# Tuning a minibinder against HilC

HilC is a transcriptional regulator of type III secretion in Enterobacteriaceae.

Target sequence: MSSSLKANISDAKNNIEPERVLLKNMYITNITLIKLNKGGVVIKSSDNRTIECFGESLILLDKNQVLSFSFINVNEHLEFKIIDISHAAIKKILDALIFINGNLSIDSIDAKDEGPSDRMFCTPLRPGMNEAFDNLYQRLKETSMFERDCFSYCKDKTDISHQEFTLMFLLYPFSYYKEGFNILARAIKSSLREKTYNMIINEPSKAWCLDDVASKLYMSRSSFKRKLATEGTSFSKIYLDVRMSIAARLLRTGDYNISQIAEICGYNRPSYFIATFKKYKKYFQITPYN

Starting minibinder, 91 residues: MPEYYKAFIVRVEYSPDSPNPSVVIVFAESPEEALRIAIESFDGGVSLKIEKVEVYEVQDPESLKEALEKAAEGLSPQERRILRELAGEFL

Folding the sequences together gives this model.
Amino acid sequence: MSSSLKANISDAKNNIEPERVLLKNMYITNITLIKLNKGGVVIKSSDNRTIECFGESLILLDKNQVLSFSFINVNEHLEFKIIDISHAAIKKILDALIFINGNLSIDSIDAKDEGPSDRMFCTPLRPGMNEAFDNLYQRLKETSMFERDCFSYCKDKTDISHQEFTLMFLLYPFSYYKEGFNILARAIKSSLREKTYNMIINEPSKAWCLDDVASKLYMSRSSFKRKLATEGTSFSKIYLDVRMSIAARLLRTGDYNISQIAEICGYNRPSYFIATFKKYKKYFQITPYN
Amino acid sequence: MPEYYKAFIVRVEYSPDSPNPSVVIVFAESPEEALRIAIESFDGGVSLKIEKVEVYEVQDPESLKEALEKAAEGLSPQERRILRELAGEFL
């Protein structure tokens, strides 16, 4: 009895709804949108803030935080889907969202406030949004990470796409609320991870070291390492991701042999590049957008 | 799966008088960290007697399938469905 006391207490609070399958310590890299069709979810941040969402809902999660999820069955069902939204996509649509809700957005100074509760927000799923979400979800699953993050392909998209209009439709209710708007407004700010990533990807053949990036950002080595650690990453992880992402793109074009790709990605020894890329490729298909 | 963390599935079996095992999907840098987080998920202020712990690192679709099969032992059909749904969306 005592060994199950917390489980029994939790069951009593939830009327015999056990919490035995959990998701913990997930780092949210990008703005994330969850469609919840059936059931519920309790989301807890590392600073012990929580939201609870039940029924047909859209949930907007800010980037660069660690979250834990407890999912709740209601009447035998739990049904949800998740989309990661890139920094670039948010930037393209935010001006339009502000224009649509202009009166609320004139207080952009308040949108910079660092209220911890403003990192997660839930709103009802409105008519038409279920189908719109599912269409976007399906198209994103058909698109590889390399295609979404390709230099030349990204440059070829000069117009707001059907996907971006769909995303605006899904996100506009959040811009109606101060909390939701604050999440969207923060999404256009570059994290230290994003600044580091962009710096390296612009010169992928350079032999980058941590000191190169830290000095360009006017940070000490220790400050730079510490802040990246609070963002759930390290310089080495970012550097590897950039080099391997570029390598995968070049390989997919078919225009380069392995030695040429290794050189472009800043490797002095093709054999080391090949070994590293093989390890990286095993995990390539798991997360959209970087 | 977050690009900067590894994914683990942790199965915890408590003393014989506990009703069922617990299964936690955990993102962490090491199996030791994953275990600590999983155990703390049960409001770590109460001392539960742990009988068995299994930690599975998820590296690819095959290791995921194996981990799910092993971790699901003793879960109800509904709990197995939740575990598979979570794994499908997050892993």

The site centered on an exposed strand edge, around target R20 to N25, beside a hydrophobic patch that included target V21, L23, L78 and F80. The binder's second strand paired with that edge, while its third helix covered the patch. All structures and changes in binding were computed, reflecting how a prediction judged each variant's interface rather than any measurement.

Each design was made from the best one so far, called the reference, and compared with it. Mutated positions are always the binder's.

## 1. F to A at position 27, E to R at position 85

Mutating F to A at position 27 and E to R at position 85 greatly increased predicted affinity. In the second strand, A27 kept the backbone hydrogen bonds to target K24 and N25 and still touched M26, but lost the ring's packing against L23 and N25. In the third helix, E85 had only grazed target L78 and F80, whereas R85 lay against F80 and hydrogen-bonded to its backbone.

The binder also shifted, and its A38 and E40 gained backbone hydrogen bonds to target K24. Neither mutation was tested alone, so the gain belonged to the pair, and both were carried forward.

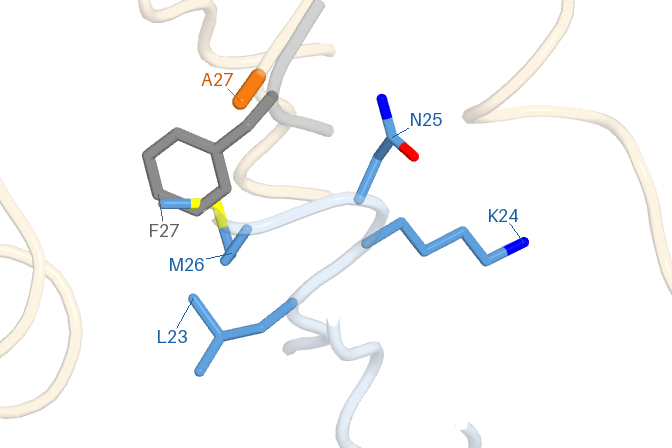
F to A at position 27, with the old side chain in gray, the new one in orange, and target L23, K24, N25 and M26 in blue. Throughout, dashed lines are the polar contacts of just the one model drawn; the description keeps to bonds found in a majority of the models.

## 2. I to L at position 82

With I to L at position 82, in the third helix, the design ranked higher. Isoleucine had rested against target E19 and V21, while leucine reached V21, L78 and F80. Branching farther from the backbone probably suited this hydrophobic patch better. L82 joined the reference.

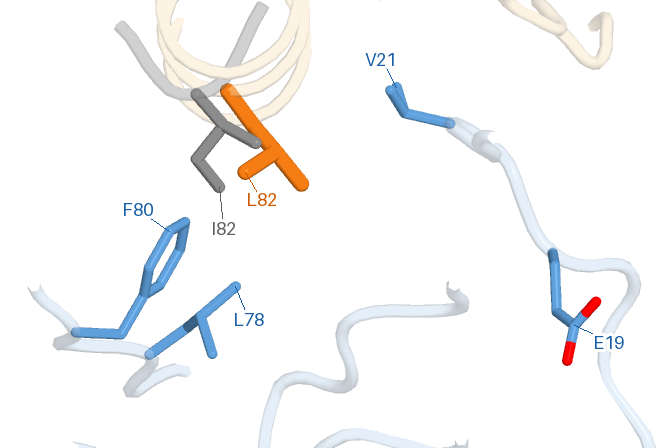
I to L at position 82, among target E19, V21, L78 and F80.

## 3. Q to R at position 78

Predicted affinity increased with Q to R at position 78, also in the third helix. Glutamine had scarcely reached target E76. Arginine packed against it and formed a salt bridge with target E19, suggesting that a long, positive side chain suited these acidic loops. Binder A27 lost its contact with target M26, but the design became the reference.

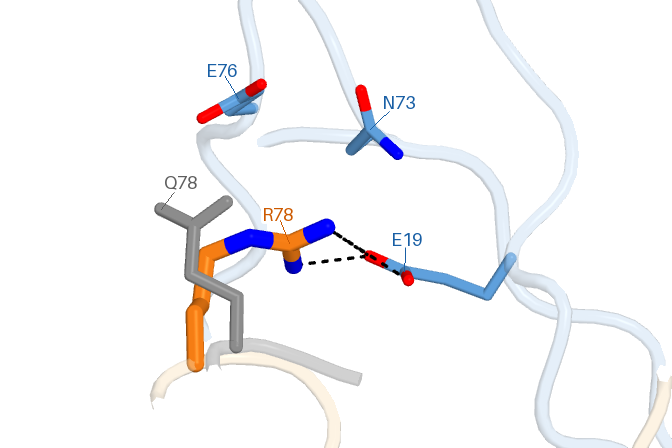
Q to R at position 78, near target E19, N73 and E76.

## 4. A to H at position 38

The design with A to H at position 38, in the first helix, ranked far worse. The backbone of A38 had hydrogen-bonded to target K24. A bulky ring may have crowded that close approach, although the variant could not be placed reliably enough to tell. The reference kept alanine.

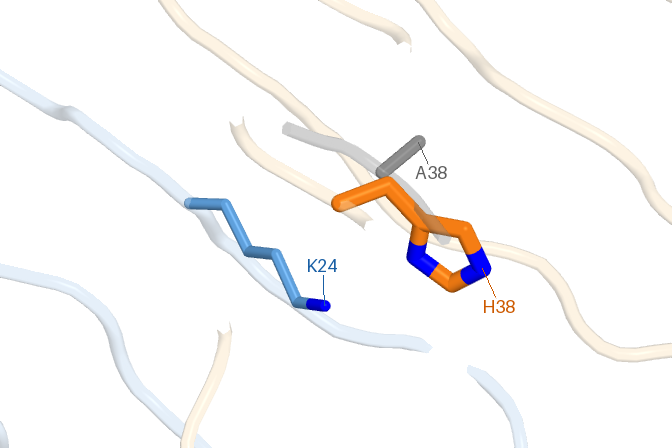
A to H at position 38, overlaid on the reference pose beside target K24.

## 5. L to F at position 75

Changing L to F at position 75 sharply decreased predicted affinity. This loop leucine had only brushed target R20 and V21, and the variant had no dependable binding pose. Such faint contacts did not explain the loss. L75 stayed.

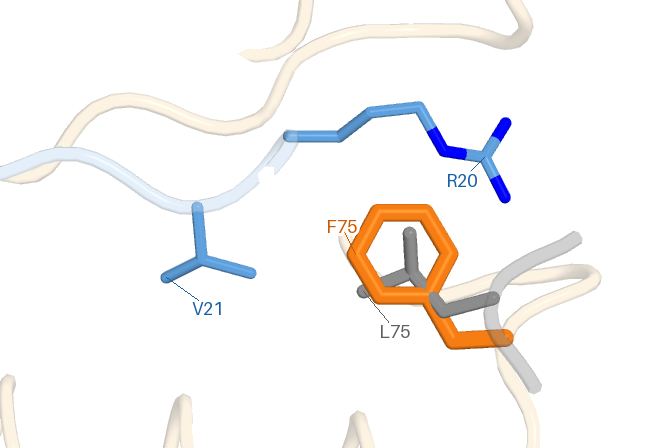
L to F at position 75, overlaid on the reference pose near target R20 and V21.

## 6. I to E at position 37

The mutation I to E at position 37, in the first helix, left predicted affinity about unchanged. Isoleucine had packed against target K24 and N25. Glutamate instead hydrogen-bonded to N25, while keeping the backbone bond to K24.

As the pose shifted, binder S22 paired with the backbone of target R20, but binder N20, A38 and E40 lost backbone hydrogen bonds. Gains and losses may have cancelled, and the reference stood.

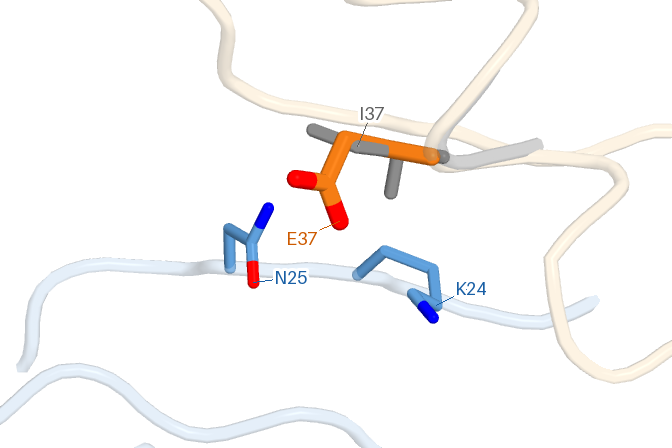
I to E at position 37, with the reference overlaid on the variant's pose beside target K24 and N25.

## 7. I to L at position 37

With I to L at position 37, the design ranked roughly level with the reference. Leucine preserved the backbone bond to target K24 and the packing against N25. It no longer packed against K24, though binder V26 now did. Together with the glutamate result, this suggested that the backbone mattered more here than the exact side chain. I37 remained.

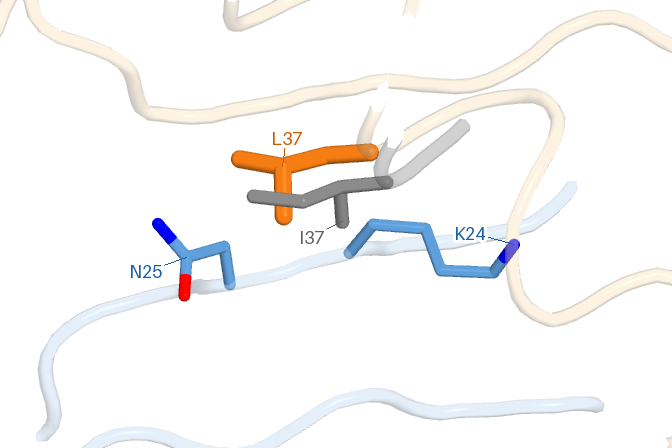
I to L at position 37, beside target K24 and N25.

## 8. S to R at position 22, V to T at position 24

Combining S to R at position 22 with V to T at position 24 gave a design that ranked much lower. In the second strand, S22 had lightly touched target R20 and L22, and V24 had packed against target L22 and K24. No reliable pose emerged. Arginine's bulk and charge or threonine's polarity could have been responsible, and neither mutation was kept.

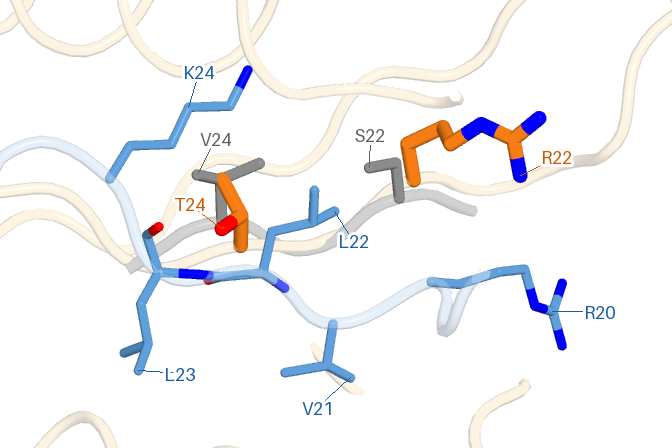
S to R at position 22 and V to T at position 24, overlaid on the reference pose along target R20 to K24.

## 9. R to K at position 78

Predicted affinity decreased steeply with R to K at position 78. Arginine had engaged target E19 and E76, whereas the lysine variant's placement was uncertain. Positive charge alone was evidently not enough. Arginine's reach and broader hydrogen bonding may have mattered, though that hardly explained so large a loss when glutamine had been tolerated. R78 was retained.

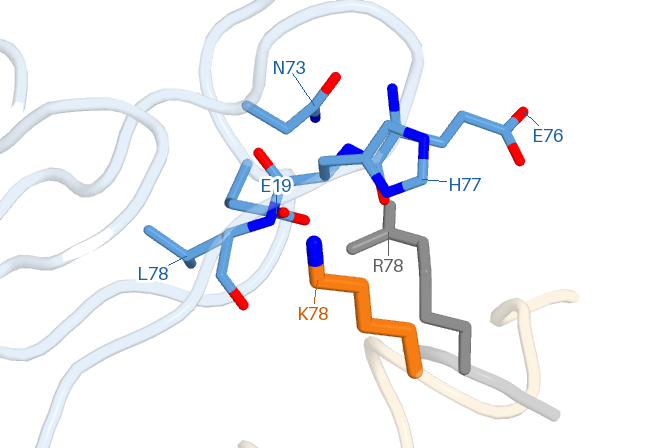
R to K at position 78, overlaid on the reference pose near target E19, N73 and E76.

## 10. L to R at position 82

Mutating L to R at position 82 made the design rank far worse. In the current reference, leucine lay against target E19, L78 and F80. The variant yielded no trustworthy pose, plausibly because it put a charge into a largely hydrophobic spot that had accepted isoleucine and leucine. The reference kept L82.

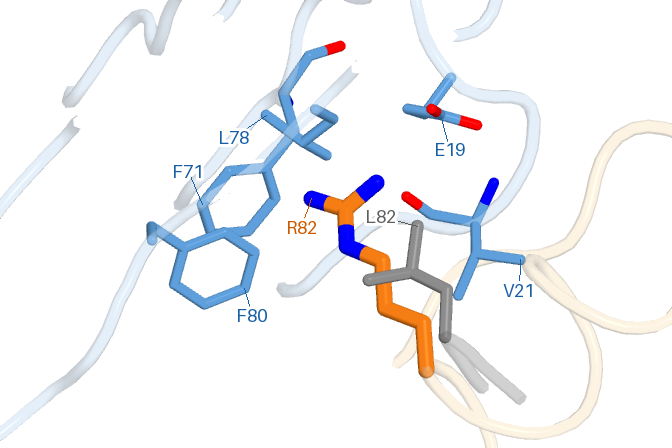
L to R at position 82, overlaid on the reference pose among target E19, V21, F71, L78 and F80.

## 11. E to F at position 79

A large decrease in predicted affinity followed E to F at position 79, in the third helix. Glutamate had formed a salt bridge with target R20, despite lying near the like charge of target E19. Phenylalanine packed against target E17 and V21 instead. The binder shifted, and its I37 and A38 lost their backbone bonds to target K24. The new packing apparently could not replace these polar contacts, and E79 stayed.

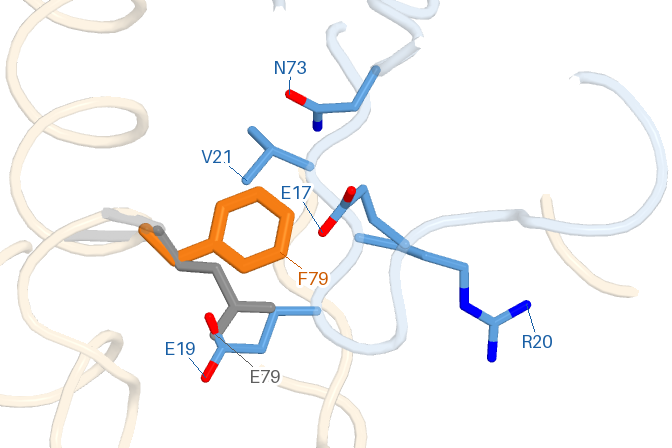
E to F at position 79, with the reference overlaid on the variant's pose near target E17, E19, R20 and V21.

## 12. I to V at position 25, L to V at position 83

The design carrying I to V at position 25 and L to V at position 83 ranked far lower. Binder I25 had paired with the backbone of target L22 and K24 and packed against L23 and M26. Binder L83, in the third helix, had covered target V21. The variant could not be positioned with confidence. Shorter side chains may have left gaps, but the two effects could not be separated. Both mutations were dropped.

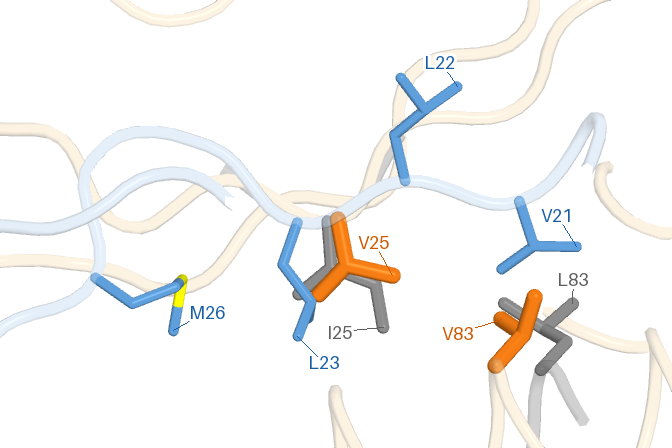
I to V at position 25 and L to V at position 83, overlaid on the reference pose with target V21, L22, L23 and M26.

## 13. E to Q at position 40

Changing E to Q at position 40, in a loop, greatly decreased predicted affinity. E40 had made a backbone hydrogen bond to target K24, which glutamine could in principle also make, yet no convincing pose was found. Losing a negative charge near that lysine was a possible cause that the contacts did not establish. E40 remained.

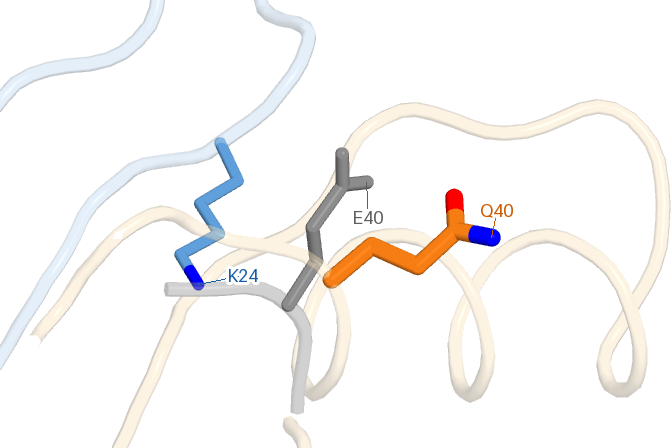
E to Q at position 40, overlaid on the reference pose beside target K24.

## 14. I to F at position 25, I to Y at position 37

With I to F at position 25 and I to Y at position 37, the design ranked much worse. Both isoleucines had held the target's strand edge around K24. The variant adopted a different pose, with F25 pairing with and packing against target F284, and Y37 resting on target Y283. One or both rings may have been too large for the original site. Neither was kept.

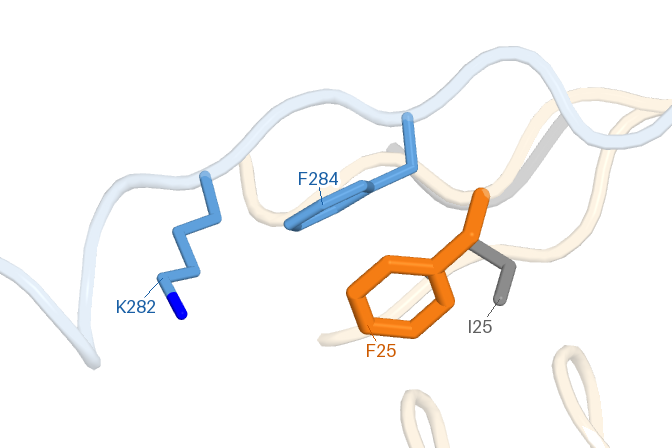
I to F at position 25, with the reference overlaid on the variant's pose near target K282 and F284.

## What the predictions favored against HilC

Design 3 was the best overall, carrying A27, R78, L82 and R85. It ranked far higher than the start, and its interface was confidently predicted.

Final sequence: MPEYYKAFIVRVEYSPDSPNPSVVIVAAESPEEALRIAIESFDGGVSLKIEKVEVYEVQDPESLKEALEKAAEGLSPRERRLLRRLAGEFL

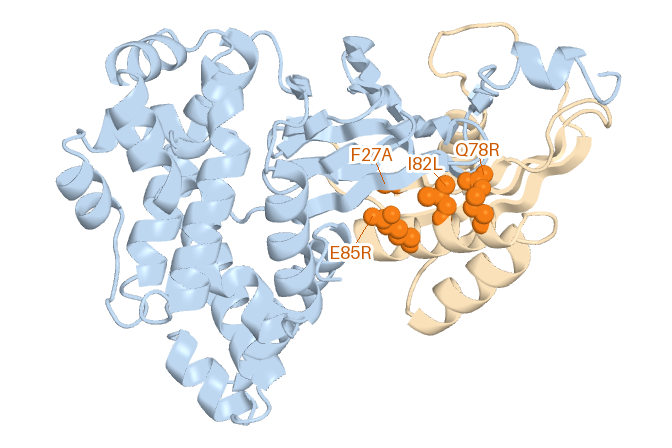
The final complex, with the target in pale blue, the binder in pale orange and the mutated side chains as orange spheres.

The predictions favored a binder that paired its strand with target R20, L22 and K24 through V23, I25 and A27, and surrounded target K24 with backbone hydrogen bonds from positions 37, 38 and 40. Position 37 accepted isoleucine, leucine or glutamate, while 38 did better small and 40 acidic.

On the third helix, they favored leucine at 82, with binder L83, L86 and F90 completing the hydrophobic face. At its rim, binder R78 and E79 complemented target E19 and R20, and R85, which arrived together with A27, reached the backbone of target F80.

The predictions argued against rings at 38, 75 or 79, arginine at 82, and the paired mutations tried at 22 and 24, 25 and 83, and 25 and 37. Even seemingly conservative choices, lysine at 78 and glutamine at 40, greatly decreased predicted affinity.